Sequence changes in an antibody Fv directed at a bacterial inositol-phosphate phosphatase

The target, an inositol-phosphate phosphatase or one domain of it, has the sequence: MDQALVAASLPAFLPRGSAEIARLIEVIHASQAMRRLGSAALNLCYLAQGRLDAYWATSVKIWDIAAGMLIVRESGGMMTSLSGEAVDFNHPRFAAAATPELHRELLEVLLRIPE

The starting antibody Fv has the sequences: VH: QVQLPESGPRLVKPSETLSLTCSVSGESVSSRSSYWTWIRQHPGKGLEWIGNIFSSGITHYSPSLKTRLTISIDTSKNQFYLRLNSATAADTAVYYCARVLIRFSDDPYKLIREIVWGQGTTVTVSS VL: DIVMTQSPLSLPVTPGEPASISCRSSQSLLRNEGLNWLDWYLQKPGQSPQLLIYLASNRASGVPDRFSGSGSGTYFTLKISRVEAEDVGVYYCMQSLKMPATFGQGTKVEIK

Structure prediction before any mutation:
């Protein structure tokens, strides 16, 4: 995790003191660097290519993630819901990483912050 | 094995600051996998969460105590602290520190919660 | 704040018989459409609380299999299949879904 380049797709408006801001701060503290990149589809492609190490999203469109999920899994990565379960396409909130170990570490950082 | 003995004055006068120390052994307070918590138990009553602090320095405080409450970490001493200003008799309680861990197991891939409590220290607020 | 309500508040038991404690939350404890963020703790006489059940249904390490947790959303149950003398104390449910974390009032389990 401390060597990881991490991206996030978050809502445009994040109130000061929100749980999503707290999670962002925890990831900044735990990682090497964070990036703000374009769409979820682009981020998942970069993840599969090894240009990103981990990525989580709480504000994305369902059509942005279907192809990316397959590409991440084909590259040996892991992608789940924010609880570590299957992605729910009715509520497309997820965490993805280049390896299962990085995926675990990302989720552990995100989940210790309550809602 | 994580251990978390609490220490500090057992008697605090009204209007003074209640200050407690949790001395952590078996794990660094700067560990990213854990967060550090204070909980209290009033005489003959149930448990009340006070607040927590993360390795990043982010704190969460009980709304009823927020205006009087400070939780902090000292990584060089491997300790974290509770300060509760303007103490009243209603602050008389047993105070516990605790370590909360959230991790995934490898097989099966499953979320695990662990919590370790200190032994508790009694603080009385009276004149 | 999420209010946690336990029932009963006092539970006299006979060793060898089953016991059941309920916990109701004022809001759903289901997080990310997956896991319920509810724990059960036991505080034995003169001791600190200890974790029994986490995430509604998972036994903590070293907890005997006579303890089980169930429920989802707003209603949760702790069951002891056969009570033993060492099981006396005060049982608490706690939610950690939202800040502030909140406990139930406690259920005092005593031998009759």
């Amino acid at each position: 995790m401390d060597q990881a380049l991490v991206a996030a797709s978050l809502p445009a408006f994040l109130p000061r003191g929100s749980a999503e801001i707290a999670r962002l701060i925890e990831v900044i503290h735990a990682s090497q660097a964070m990036r703000r990149l374009g769409s979820a589809a682009l981020n998942l492609c970069y993840l599969a290519q090894g240009r990103l190490d981990a990525y989580w999203a709480t504000s994305v469109k369902i059509w942005d993630i279907a192809a990316g999920m397959l590409i991440v899994r084909e590259s040996g990565g892991m992608m789940t819901s924010l609880s570590g379960e299957a992605v729910d396409f009715n509520h497309p909130r997820f965490a993805a990483a280049a390896t299962p170990e990085l995926h675990r570490e990302l989720l552990e950082v995100l989940l210790r912050i309550p809602e | 094995q994580v251990q978390l003995p609490e220490s500090g004055p057992r008697l605090v006068k009204p209007s003074e600051t209640l200050s407690l120390t949790c001395s952590v052994s078996g794990e660094s307070v700067s560990s990213r996998s854990s967060y550090w918590t204070w909980i209290r138990q009033h005489p003959g009553k149930g448990l009340e969460w006070i607040g927590n602090i993360f390795s990043s320095g982010i704190t969460h405080y009980s709304p009823s105590l927020k205006t009087r409450l400070t939780i902090s970490i000292d990584t060089s001493k491997n300790q974290f602290y509770l300060r509760l200003n303007s103490a009243t008799a209603a602050d008389t309680a047993v105070y516990y520190c605790a370590r909360v861990l959230i991790r995934f197991s490898d097989d099966p891939y499953k979320l695990i919660r662990e919590i370790v409590w200190g032994q508790g220290t009694t603080v009385t607020v009276s004149s | 704040d999420i209010v946690m309500t336990q029932s009963p508040l006092s539970l006299p038991v006979t060793p060898g018989e089953p016991a059941s404690i309920s916990c109701r939350s004022s809001q759903s404890l289901l997080r990310n459409e997956g896991l319920n963020w509810l724990d059960w703790y036991l505080q034995k006489p003169g001791q600190s609380p200890q974790l029994l059940i986490y995430l509604a249904s998972n036994r903590a390490s070293g907890v005997p299999d006579r303890f089980s947790g169930s429920g989802s959303g707003t209603y949760f149950t702790l069951k002891i299949s056969r009570v033993e003398a060492e099981d006396v104390g005060v049982y608490y449910c706690m939610q950690s879904l939202k800040m502030p974390a909140t406990f139930g009032q406690g259920t005092k389990v005593e031998i009759k």

The site comprises a helical stretch from Glu20 to Ala30, a helix from His103 to Arg112, the tail from Ile113 to Glu115, and loop residues Leu82 to Gly84 and Arg93. Antibody residues are labelled VH or VL and numbered sequentially along each chain; unlabelled residues belong to the target. All structures and binding effects here are computed, not observed. Each variant is compared with the parent sequence, meaning the best design up to that point.

The first variant carries VH p.His60Tyr in CDR-H2, where the histidine only grazes Ile113 and Pro114. Its predicted affinity, set against the starting sequence, comes out ahead, and the edit is kept. The tyrosine packs against Pro114, probably because its larger ring reaches the proline more easily.

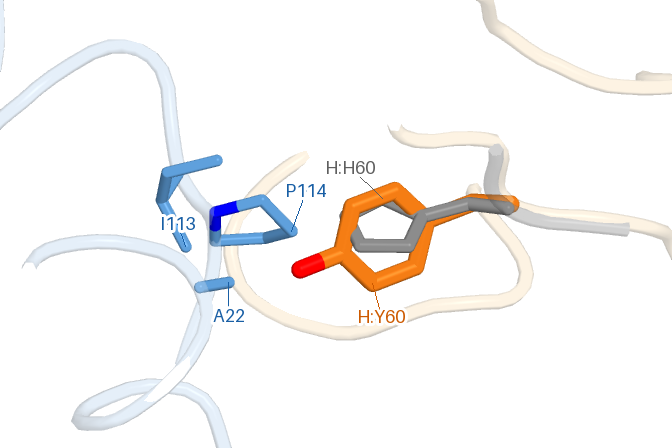
VH p.His60Tyr near target Ala22, Ile113 and Pro114, with the old side chain gray, the new one orange and target residues blue. Here and below, any dashes link polar atoms that lie close in one sampled model; the text goes by what most predictions agree on, which may be fewer bonds.

VL p.Asn32Asp and p.Leu97Lys come next. The asparagine, in CDR-L1, lies at the fringe of Arg93 and Glu115, while the leucine, in CDR-L3, packs on Glu115 and bonds to its backbone. The binder bearing both is predicted to outperform the parent sequence and replaces it. The aspartate forms salt bridges with Arg23 and Arg93, and the lysine adds one with Glu115. Charge complementarity plausibly explains the gain, although the aspartate also approaches the like-charged Glu115.

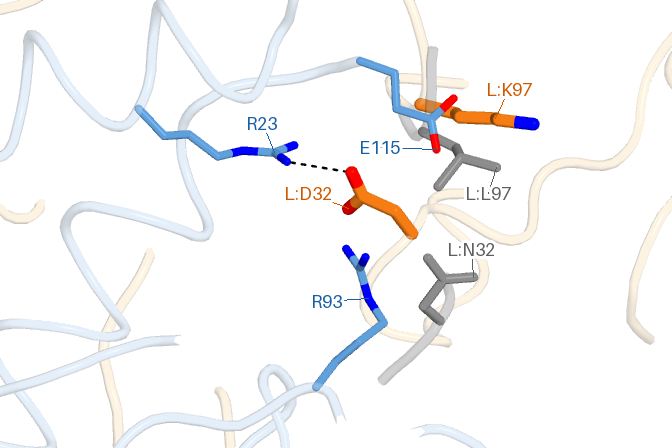
VL p.Asn32Asp and p.Leu97Lys with target Arg23, Arg93 and Glu115.

VH p.Ile58Thr alters a CDR-H2 residue resting on Glu26, and the accompanying VH p.Tyr109Phe alters a CDR-H3 ring that packs on Met78, His103 and Arg104, hydrogen bonding to the latter two. According to the structural model, binding is essentially unaffected, so the parent sequence stands. The threonine hydrogen bonds to Glu26, while the phenylalanine trades the hydroxyl's bonds for packing on Gly84 and Leu107. These exchanges may balance.

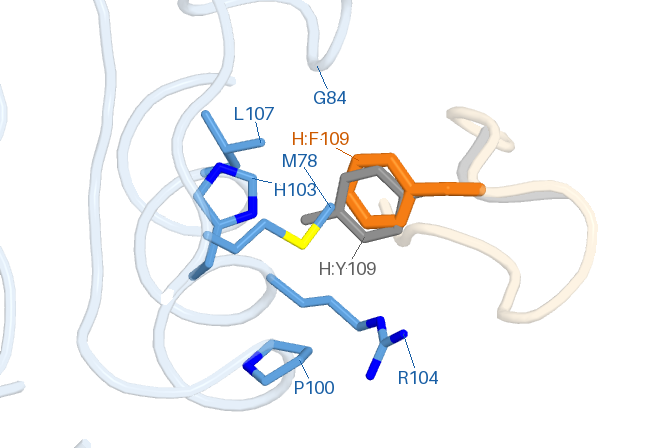
VH p.Tyr109Phe among target Met78, Gly84, Pro100, His103, Arg104 and Leu107.

VH p.Tyr109Phe reappears with VH p.Leu111Pro, VL p.Met99Val and VL p.Ala101Phe. The VH leucine touches target Leu111; in CDR-L3, the methionine touches Pro114 and the alanine has no stable contact. The computed affinity comes out ahead, and all four edits enter the parent sequence. VH Phe109 again reaches Leu107, and the proline retains the Leu111 contact. VL Val99 and VL Phe101 both pack on Pro114, the valine adding a backbone bond to Glu115. Closer enclosure of the tail may help, but no edit can be credited individually.

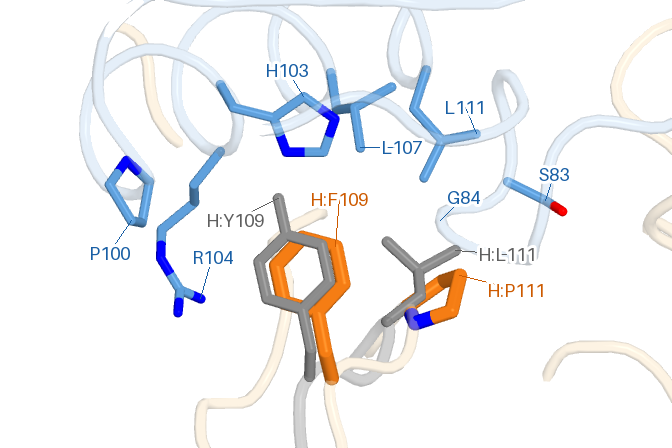
VH p.Tyr109Phe and p.Leu111Pro with target Ser83, Gly84, His103, Arg104, Leu107 and Leu111.

Another variant combines VH p.Ser33Arg, p.Ile102Val and p.Phe104Leu with VL p.Asn32Asp's product edited further, as p.Asp32Glu. The serine bonds to Arg112 through its backbone, the isoleucine packs on Leu111 and Arg112, and the aspartate pairs with Arg23 and Arg93. The phenylalanine lies against Ser83, Arg104, Leu107, Glu108 and Leu111. This binder is predicted to underperform the parent sequence. Most contacts survive and the arginine gains a salt bridge with Glu108, but the leucine misses Ser83. The smaller CDR-H3 side chains may fill the surface less well.

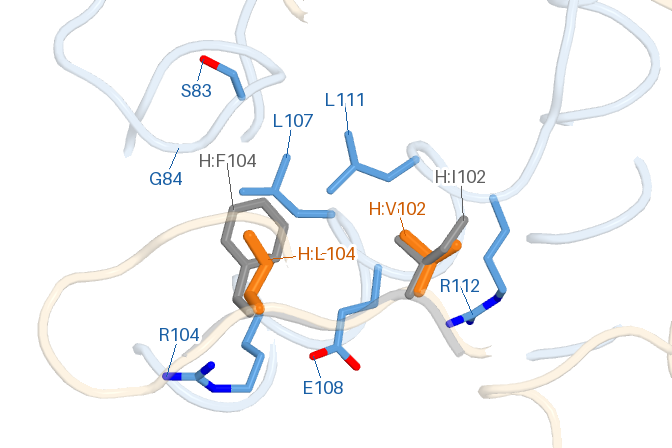
VH p.Phe104Leu and p.Ile102Val with target Ser83, Arg104, Leu107, Glu108, Leu111 and Arg112.

VH p.Ser105Gly is tested with VL p.Glu33Asp, p.Ser96Asn and p.Val99Phe. The VH serine makes a backbone bond to Arg104, the glutamate touches Leu82, Ser83 and Leu111, the VL serine skims Pro114, and the valine holds Pro114 and Glu115. In the model, these edits greatly decrease binding. The backbone bonds from VH 105 to Arg104 and from VL 99 to Glu115 disappear, as does packing of VL 33 on Ser83. Glycine flexibility or phenylalanine bulk could be responsible.

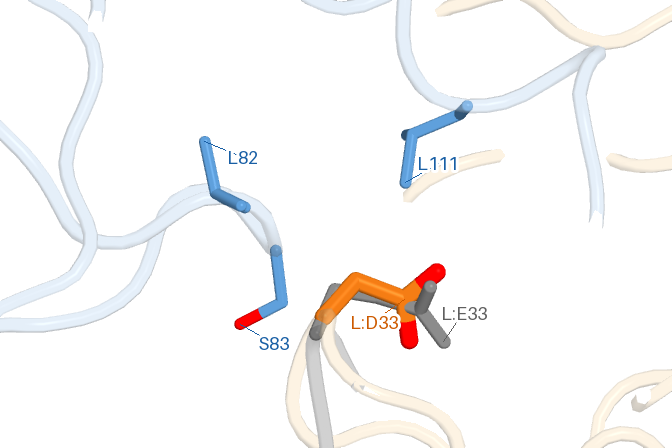
VL p.Glu33Asp beside target Leu82, Ser83 and Leu111.

VH p.Asp106Val and p.Pro111Phe replace the salt-bridge partner of Arg104 and the proline on Leu111. The predicted affinity falls far behind that of the parent sequence. The valine scarcely reaches Arg104. The new ring packs on Ser83, Leu107 and Leu111, while VH Phe104 loses Ser83 and Leu111, suggesting competition for space on top of the lost charge pair.

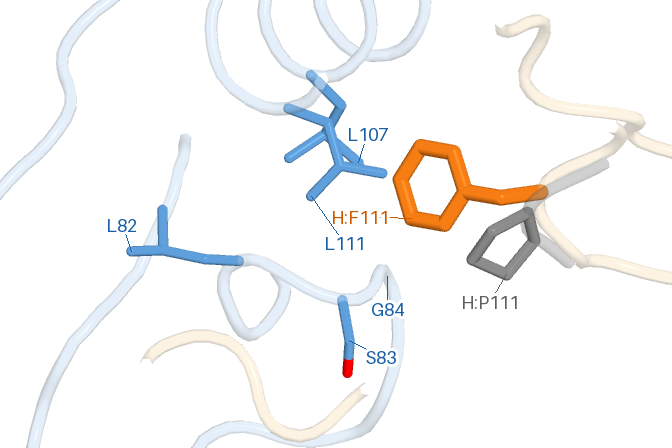
VH p.Pro111Phe with target Leu82, Ser83, Gly84, Leu107 and Leu111.

VH p.Phe104Glu alone changes the ring lying between Ser83 and the helix bearing Leu107 and Leu111. The resulting binder is expected to underperform the parent sequence by a wide margin. The glutamate packs only on Arg104 and Glu108, with no salt bridge. A carboxylate presumably suits neither the leucine patch nor the acidic Glu108.

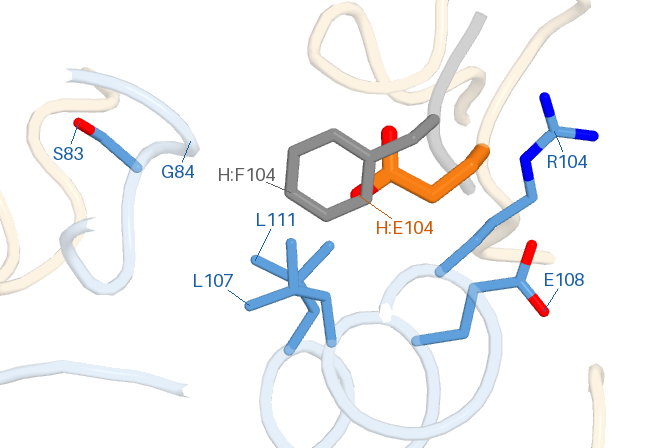
VH p.Phe104Glu with target Ser83, Gly84, Arg104, Leu107, Glu108 and Leu111.

VH p.Tyr60His and p.Phe109Tyr restore starting residues in place of rings that contact Pro114 and the His103 to Leu107 region, respectively. Modelled binding is about unchanged, and the parent sequence is retained. The histidine now packs on Pro114, and the tyrosine regains its hydrogen bonds while losing Leu107. The earlier advantage of VH Tyr60 may therefore depend on its surroundings.

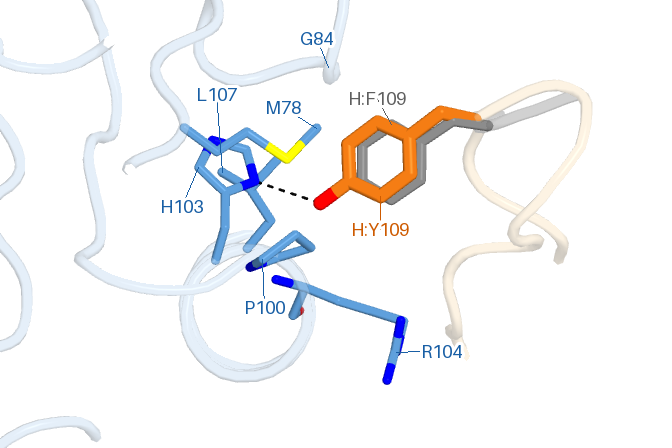
VH p.Phe109Tyr among target Met78, Gly84, Pro100, His103, Arg104 and Leu107.

VH p.Tyr35Ser shortens a CDR-H1 residue that only brushes Arg112. The computed affinity comes out even, and the edit is not adopted. The serine makes no lasting contact, which suggests that the ring contributes little to this interface.

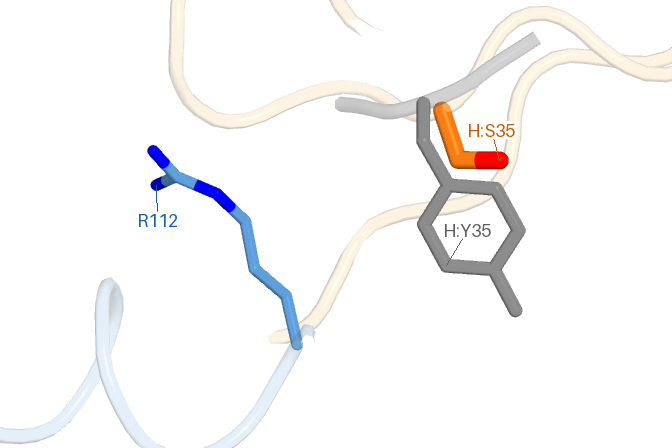
VH p.Tyr35Ser near target Arg112.

VH p.Ile102Arg replaces the branched hydrophobic side chain on Leu111 and Arg112. This binder is predicted to perform far below the parent sequence. The arginine still packs there and bonds to the backbone of both residues, but VH Pro111 and VL Arg31 lose interactions with Leu111. A long cation beside Arg112 probably disturbs this nonpolar contact.

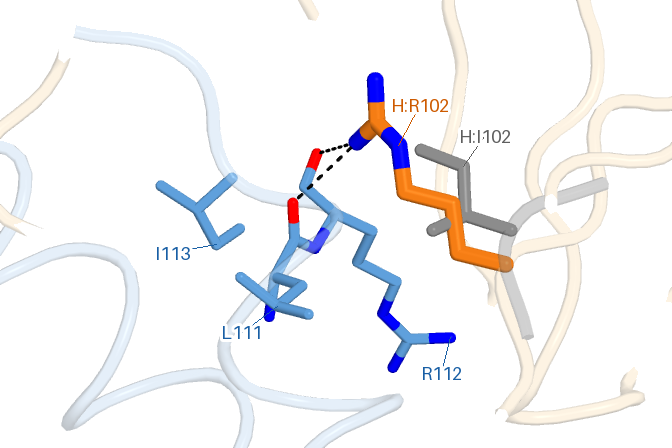
VH p.Ile102Arg with target Leu111, Arg112 and Ile113.

VH p.Phe104Tyr and VL p.Trp37Tyr modify two aromatic residues that both touch Leu111. According to the model, binding decreases sharply. VH Tyr104 keeps its packing and bonds to the Leu82 backbone, whereas VL Tyr37 hardly reaches Leu111. Poorer cover of that leucine or the cost of accommodating a hydroxyl could explain the loss.

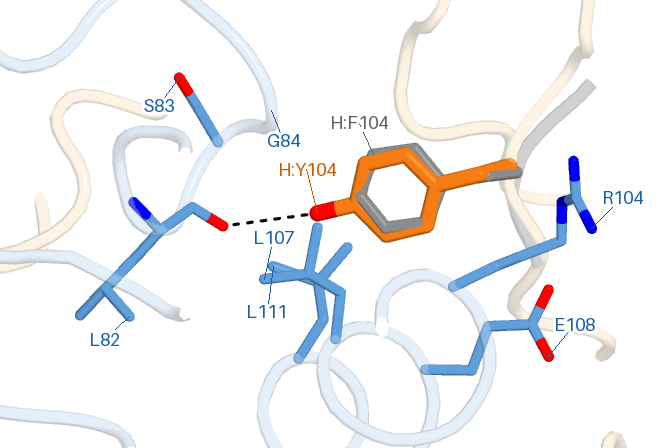
VH p.Phe104Tyr with target Leu82, Ser83, Arg104, Leu107, Glu108 and Leu111.

VL p.Arg31Gln and p.Glu33Asn neutralize two CDR-L1 charges. The arginine, though close to Arg23, bonds to the backbone of Leu111 and Ile113; the glutamate packs on Leu82, Ser83 and Leu111. The predicted affinity comes out behind. The glutamine bonds to Glu115 instead, the asparagine loses Leu111, and the salt bridge from VL Asp32 to Arg23 disappears. Both replacements may be too short.

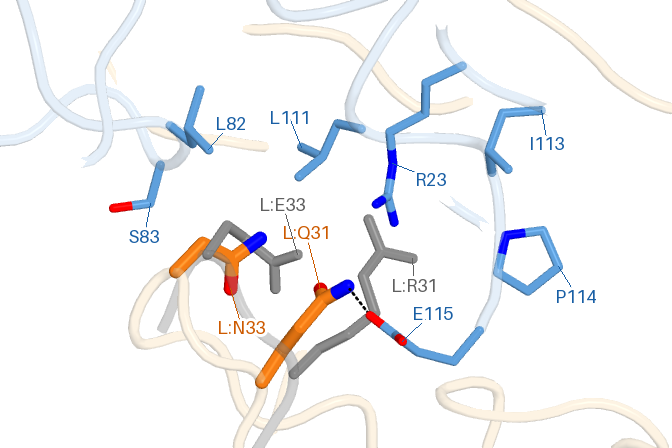
VL p.Arg31Gln and p.Glu33Asn with target Arg23, Leu82, Ser83, Leu111, Ile113 and Glu115.

VH p.Tyr35Arg, at the margin of Arg112, is paired with VL p.Arg31Leu, at the position bonding to Leu111 and Ile113. The binder bearing both is predicted to fall far short of the parent sequence. The leucine merely packs on Glu115, and although VH Arg35 bonds to the Arg112 backbone, VH Ile102 stops packing on that residue. The loss of the VL Arg31 hydrogen bonds is again a plausible contributor.

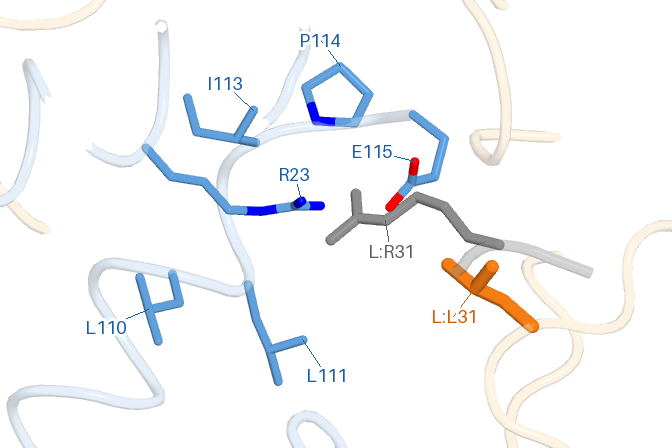
VL p.Arg31Leu with target Arg23, Leu110, Leu111, Ile113, Pro114 and Glu115.

The best design overall is the fourth variant, carrying VH p.His60Tyr, p.Tyr109Phe and p.Leu111Pro, and VL p.Asn32Asp, p.Leu97Lys, p.Met99Val and p.Ala101Phe. It is predicted to bind far better than the starting Fv, with moderate confidence in the modelled interface.

Its sequences are: VH: QVQLPESGPRLVKPSETLSLTCSVSGESVSSRSSYWTWIRQHPGKGLEWIGNIFSSGITYYSPSLKTRLTISIDTSKNQFYLRLNSATAADTAVYYCARVLIRFSDDPFKPIREIVWGQGTTVTVSS VL: DIVMTQSPLSLPVTPGEPASISCRSSQSLLRDEGLNWLDWYLQKPGQSPQLLIYLASNRASGVPDRFSGSGSGTYFTLKISRVEAEDVGVYYCMQSKKVPFTFGQGTKVEIK

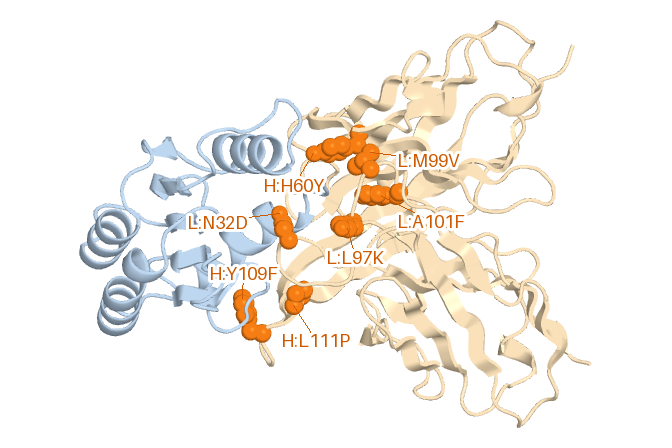
The final complex, with the target pale blue, the binder pale orange and side chains differing from the start as orange spheres.

The predictions favor nonpolar cover of Leu107 and Leu111, with phenylalanine at VH 104 and isoleucine at VH 102; a charged residue at either position is strongly disfavored. Evidence from combined edits also supports tryptophan at VL 37, a compact residue at VH 111, and valine at VL 99 with phenylalanine at VL 101 against Pro114. Around this core, the favored design places aspartate at VH 106 for Arg104 and at VL 32 for Arg23 and Arg93, lysine at VL 97 for Glu115, and arginine at VL 31 for the backbone of Leu111 and Ile113. VH 35 tolerates serine, and VH 60 and VH 109 appear to accept either ring tested. The predictions argue against crowding or uncovering the leucine patch, even when an edit offers a new hydrogen bond or salt bridge.